User: What surface does this minibinder cover on the flagellar protein FliS from Eubacteriales?

Target: MGINKQDYVAKIASASPLKLVIINFEIIFDYLEESKKAINNEKEFDFYILKARQFLSELRCSLDMQYEISSYLLTMYNYVDRQLAKFLFSKKLEDLEEGKKILKTIMSGFEGIENQEKDKSSIMENTDTIYAGLTYGKDGRLQEFVDIKNNKGFKA

Starting binder: MSVKEELKKFFEEVKEFKKKNTDPEEFDRYVAKKFSELSDPVIKIIAELLKGGKGGIKKIFLTLLLF

Predicted complex (target, then binder):
């Protein structure tokens, strides 16, 4: 049984898009913890790892591929999936923990902005400028920042 | 180092590594390593770009996967 499915259904029903991403990570980590508890029961162990991989696949499907950084997140999610596939066969905790470390780093970004949304203030004006500076086109070049107020071309 | 400079360096290093090395697993490991070296402000900005807007569809998929 492993995880509290009904608790998650309730959380999902009321969640914002950002919270849904965080819940997706939480479910993965719960299944990975259950897999460690079940390491000596091959049927349960396999089930929990495969469930974690299914929810990891949902993280991959949610990526907005218009951003170049999404291709690198996809690369990292694929790497994690390979570490979980190795763990499924090897049962070496080092394979699991390497994958978890990567997921925790990515999750920390989403958790960090969730905290900022709770503490909203006028300080967030600079966010739009940062977004403009971070966009990469299909060719992988850094998008130029354009200052709308001055109507001025600007290369970084 | 600014957020913009840190991200630019990340993309340049990863692309340069890919040109020199063709092993996909080595590339994936390198990307993961360089990503984990990014500062918290950079990782938060990446998360802000990617926090998603597909709420309804994701609710359906997460719920279905639970059962």
């Amino acid at each position: 049984m492993g995880i509290n499915k009904q608790d998650y259904v309730a959380k999902i029903a009321s969640a914002s898009p950002l919270k849904l991403v965080i819940i997706n990570f939480e479910i993965i980590f719960d299944y990975l913890e259950e897999s460690k508890k079940a390491i000596n029961n091959e049927k349960e162990f396999d089930f929990y790892i495969l469930k974690a991989r299914q929810f990891l696949s949902e993280l991959r499907c949610s990526l907005d591929m218009q951003y170049e950084i999404s291709s690198y997140l996809l690369t990292m999610y694929n790497y994690v999936d390979r570490q979980l596939a190795k763990f499924l066969f090897s049962k070496k905790l080092e394979d699991l923990e390497e994958g978890k470390k990567i997921l925790k780093t990515i999750m920390s970004g989403f958790e960090g902005i969730e905290n900022q949304e709770k503490d909203k203030s006028s300080i967030m004006e600079n966010t739009d400028t940062i977004y403009a500076g971070l966009t990469y086109g299909k060719d992988g070049r850094l998008q130029e920042f354009v200052d709308i107020k001055n109507n001025k071309g600007f290369k970084a | 180092m600014s957020v913009k400079e840190e991200l630019k360096k990340f993309f340049e290093e990863v692309k340069e590594f890919k040109k020199k090395n063709t092993d996909p697993e080595e590339f994936d490991r390198y990307v993961a390593k360089k990503f984990s070296e990014l500062s918290d402000p950079v990782i938060k900005i990446i998360a802000e770009l990617l926090k998603g807007g597909k709420g309804g569809i994701k609710k359906i998929f997460l719920t279905l996967l639970l059962f």

Expert: It covers a broad, mostly helical surface. Binder helices 1 and 2 lie over the target's E68 to K86 stretch, helix 3 reaches target G109 to I113 and L134, and helix 4 meets the target's N-terminal region and F55. All structures and binding effects here are computed, not measured.

User: The first trial changes the binder by K4R/K44L/I45V. What happens?

Expert: Predicted binding is greatly reduced. In helix 3, K44 lies against target G112 and I113, and I45 against target I130, while K4 in helix 1 only grazes the target. The variant cannot be placed reliably, and no single change can be blamed.

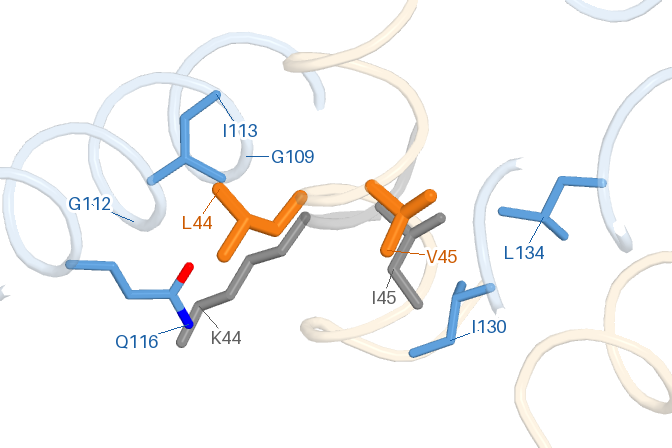
K44L/I45V on the template's pose near target G112, I113 and I130, with old side chains gray, new ones orange and target residues blue. Each close-up shows one of several predicted models, with close polar atoms joined by dashes; some don't hold up in repeat predictions, and the text doesn't count them.

User: What about K4I/K8I/S36R?

Expert: This is computed to be highly unfavorable. The original residues, in helices 1 and 2, merely brush target G133, Y136 and T105, respectively. No dependable pose emerges, and such marginal contacts do not explain the loss.

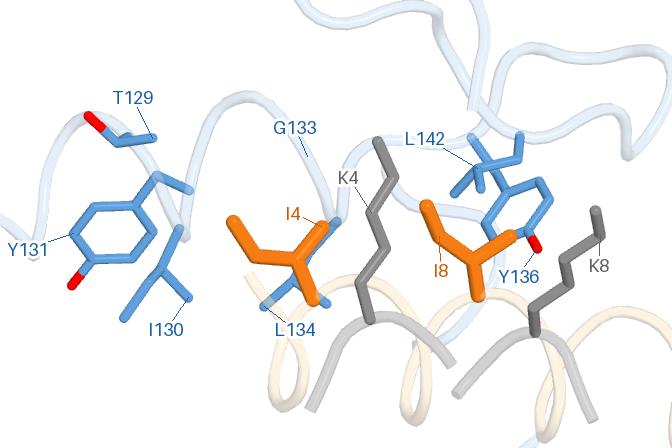
K4I/K8I on the template's pose near target G133 and Y136.

User: And F35L, in helix 2?

Expert: The modelled interaction gets much weaker. F35 nestles among target L73, M76, T105 and I106. The variant's placement is uncertain, but leucine may be too small to replace a ring in this largely nonpolar patch.

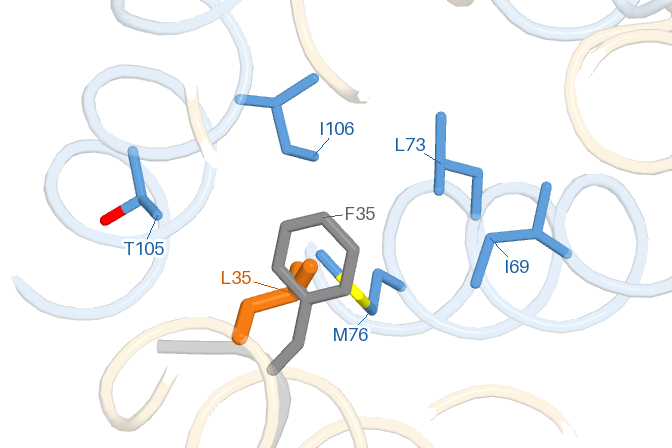
F35L on the template's pose near target L73, M76, T105 and I106.

User: How does K54P/L62N/L65F fare?

Expert: It is predicted to be deleterious, and its pose is unresolved. In the template, loop residue K54 skims target C61, while L62 and L65 in helix 4 both touch target F55. A polar asparagine could suit that ring poorly, but the changes cannot be separated.

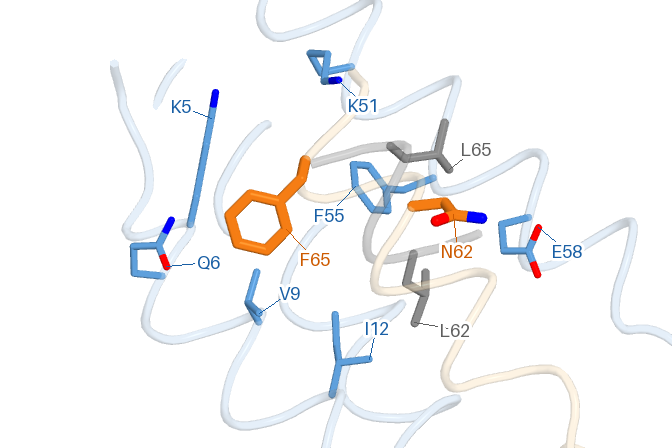
L62N/L65F on the template's pose near target F55 and E58.

User: What does F10L do in helix 1?

Expert: It is predicted to be severely damaging. F10 rests against target Y72, and leucine would give up that aromatic pairing. This is a plausible cause, though the variant has no trustworthy pose to confirm it.

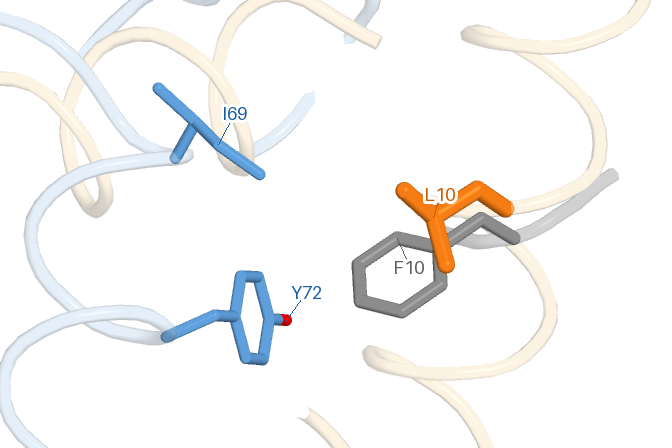
F10L on the template's pose near target I69 and Y72.

User: What about L50N, in helix 3?

Expert: Predicted binding is greatly improved, and this becomes the template. L50 touches target L73. Asparagine keeps that contact, reaches target L63, and hydrogen-bonds to target S70 and the backbone of target D64. Its amide probably satisfies polar groups that leucine cannot, although the pose also shifts and alters contacts elsewhere.

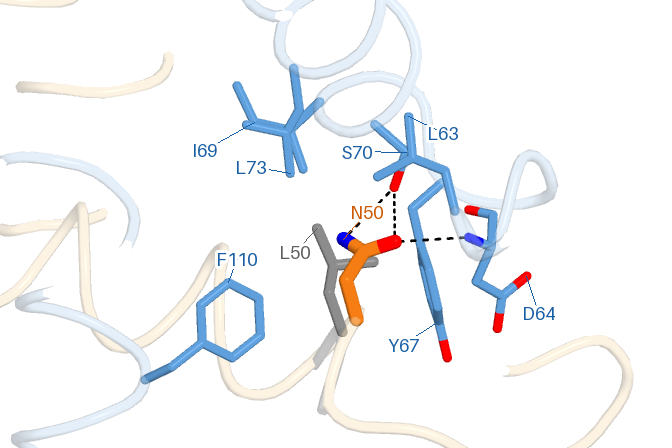
L50N with target L63, D64, S70 and L73.

User: And F11M, in helix 1?

Expert: The change is computed to be unfavorable. Methionine touches the same target residues as phenylalanine, E68, I69 and Y72, so the contacts give no clear reason. A rigid ring may fit there better than a flexible chain.

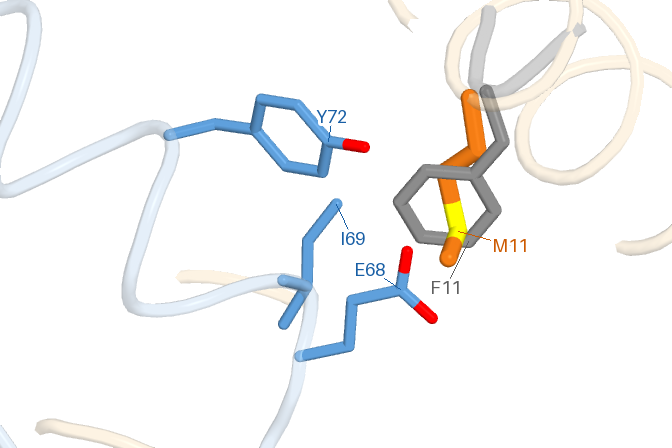
F11M with target E68, I69 and Y72, the template laid onto the new pose.

User: What comes of G53P, in the loop after helix 3?

Expert: The modelled interaction gets weaker. Glycine has no steady partner, whereas proline meets target P17, V21 and S62. However, the pose shifts: binder K51 loses its backbone hydrogen bond to target L18, and binder I57 leaves target L20 and V21. The loop may need glycine's flexibility.

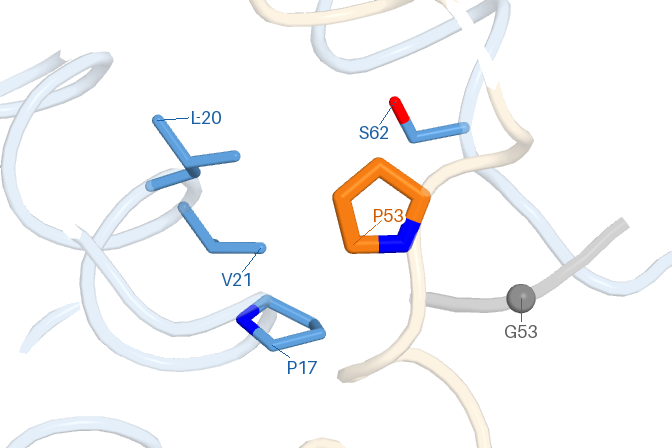
G53P with target P17, V21 and S62, the template laid onto the new pose.

User: How about L49I, in helix 3?

Expert: It is predicted to be strongly deleterious. Isoleucine keeps leucine's contact with target Y67 and adds target F145, while binder D28 loses some contact with target R82. That hardly explains so large a drop. Branching next to the backbone may suit this helical site poorly.

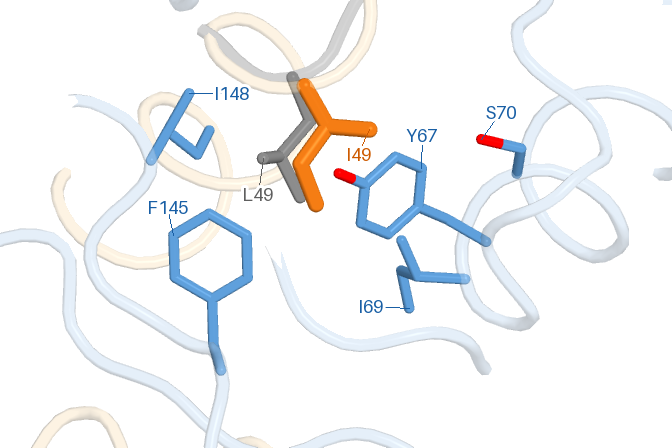
L49I with target Y67 and F145, the template laid onto the new pose.

User: And A47S, in the same helix?

Expert: Predicted binding is sharply reduced. Alanine sits against target G109 and F110. Serine keeps both, reaches target I113 and hydrogen-bonds to the F110 backbone. That bond may not repay the cost of burying a hydroxyl in a tight, nonpolar spot.

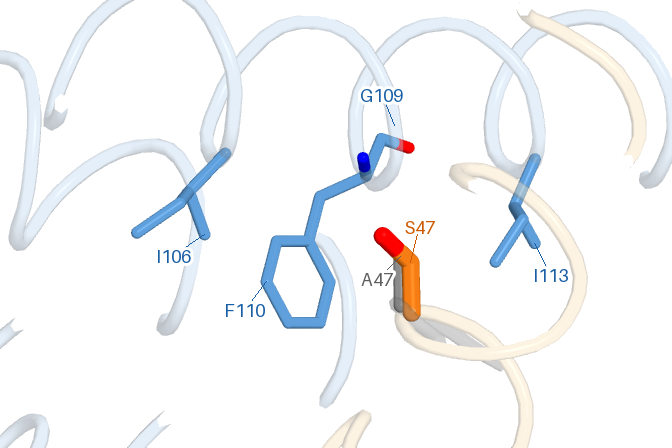
A47S with target G109, F110 and I113, the template laid onto the new pose.

User: What does K4E/I43R/I46V give?

Expert: The combination is computed to be very unfavorable, with no credible pose. In the template, K4 has no steady partner, while I43 and I46 in helix 3 touch target T105 and I69, respectively. Valine might leave a gap, but its effect is not isolated.

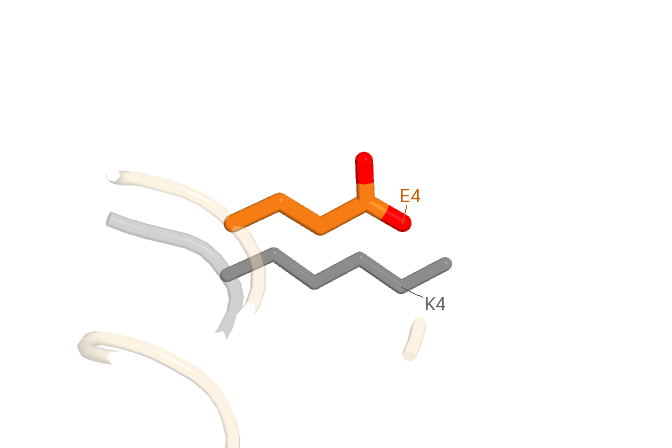
K4E on the template's pose, with no target residue close enough to draw.

User: And F35A/I46M/L49F?

Expert: The modelled interaction gets far weaker. Binder M46 adds target Y72 and L73, and binder F49 adds target I69. Binder A35, however, keeps only target M76, losing L73 and I106. Removing that ring is a plausible cause, given F35L, but the other changes may contribute.

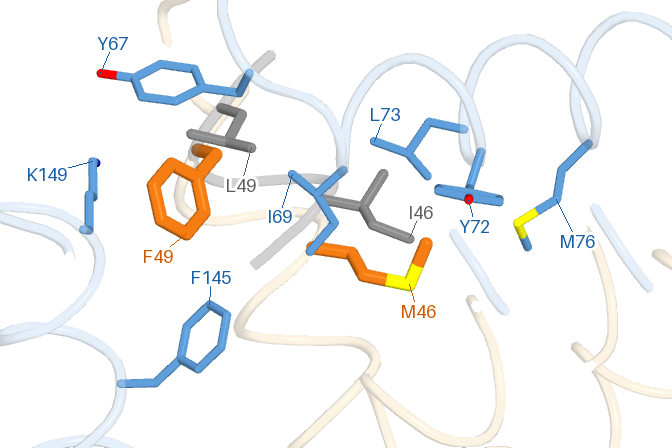
I46M/L49F with target Y67, I69, Y72 and L73.

User: What about F35Y/K51L/I57S?

Expert: This is predicted to be beneficial and becomes the template, with N50 retained. Binder Y35 keeps a ring against target L73 and M76, exchanging I106 for T105. In the loop, binder L51 lies against target L18 and F110, giving up lysine's salt bridge to target E117 and the backbone bond to L18. In helix 4, S57 drops isoleucine's contacts with target L20, V21, N24 and S62. Leucine may suit its nonpolar neighbors better, but the credit belongs to the set.

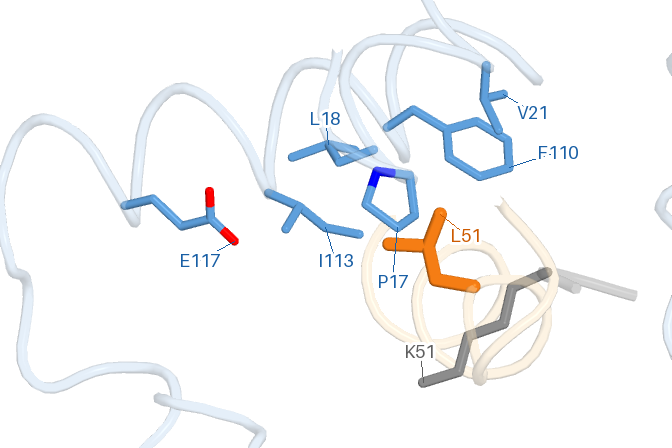
K51L with target L18, F110 and E117.

User: How does L49V fare?

Expert: Predicted binding is greatly reduced. L49 now touches target Y67 and L134, and the variant cannot be positioned with confidence. Since isoleucine and the phenylalanine-containing combination also lose, leucine's particular shape seems to matter.

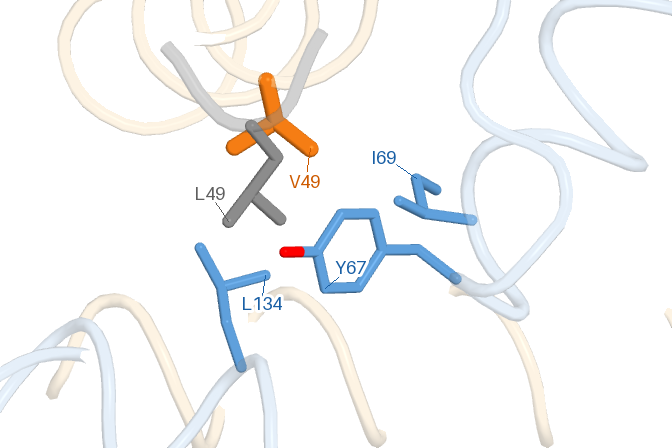
L49V on the template's pose near target Y67 and L134.

User: And I43R alone?

Expert: It is predicted to be neutral, so the template stays. Isoleucine here only skims target T105, S108 and G109. Arginine lies against T105 and hydrogen-bonds to S108, to no clear advantage. This hints that K4E or I46V drives the earlier combined loss, though the templates differ.

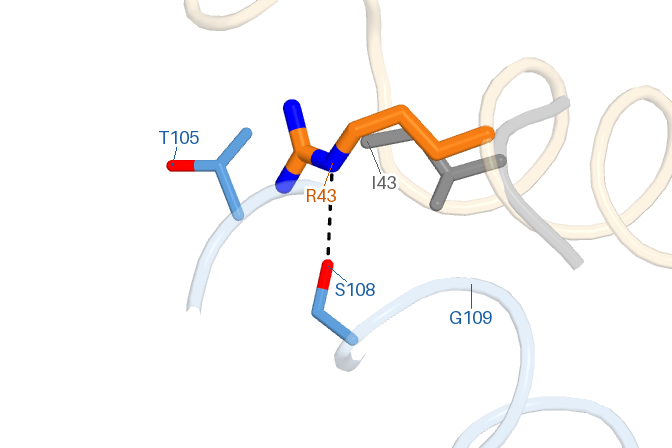
I43R with target T105, S108 and G109.

User: What about V31Y, in helix 2?

Expert: It is predicted to be highly damaging. Tyrosine keeps valine's contacts with target Y72, T75 and M76 and hydrogen-bonds to the Y72 backbone. But the pose shifts, parting binder F10 from target I69, binder F11 from target E68, and binder R29 from target Y79. The ring is probably too bulky.

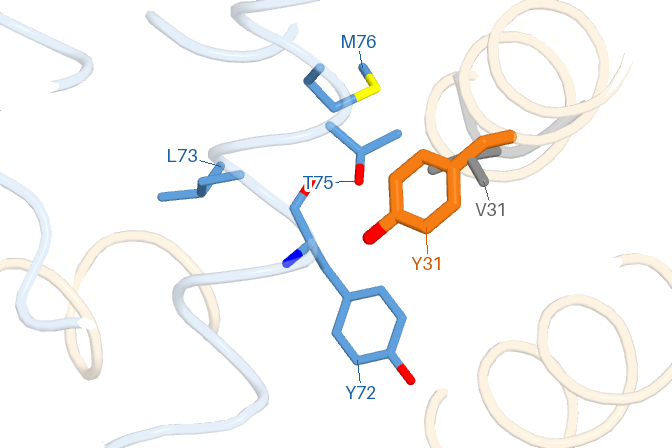
V31Y with target Y72, T75 and M76.

User: Which design is best overall?

Expert: The one carrying F35Y/L50N/K51L/I57S. Its predicted binding is far better than the starting binder's, and its interface is modelled with confidence.

Final binder: MSVKEELKKFFEEVKEFKKKNTDPEEFDRYVAKKYSELSDPVIKIIAELNLGGKGGSKKIFLTLLLF

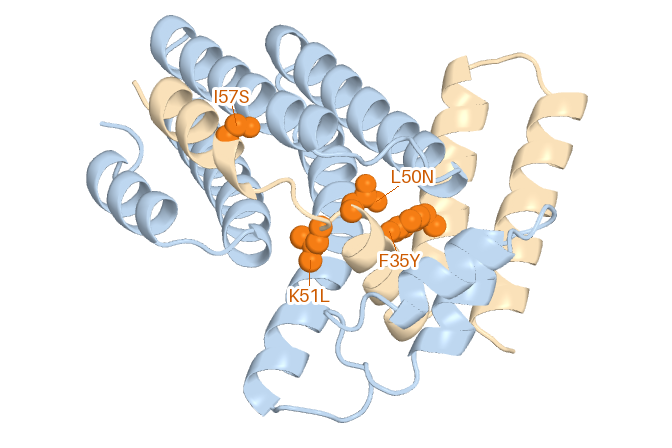
The final complex, with the target pale blue, the binder pale orange and the changed side chains as orange spheres.

User: So what does this target want from a binder?

Expert: The predictions favor aromatic rings at binder positions 10 and 11, against target I69 and Y72, and at 35, against target L73 and M76. They favor compact nonpolar residues at 31 and 47, leucine at 49 beside target Y67, and glycine at 53. The clearest single gain is asparagine at 50, hydrogen-bonding to target S70 and the D64 backbone. Binder Y35, L51 and S57 are supported only together, and position 43 accepts isoleucine or arginine.

The best model also retains binder L62, L65 and L66 around target F55, and salt bridges from binder K15, E25, D28 and K58 to target E68, K86, R82 and E58, respectively, though none is tested alone.

The predictions argue against replacing the rings with aliphatic side chains, or placing tyrosine at 31, serine at 47, isoleucine or valine at 49, or proline at 53. Extra contacts and hydrogen bonds appear to help only when the side chain fits its site.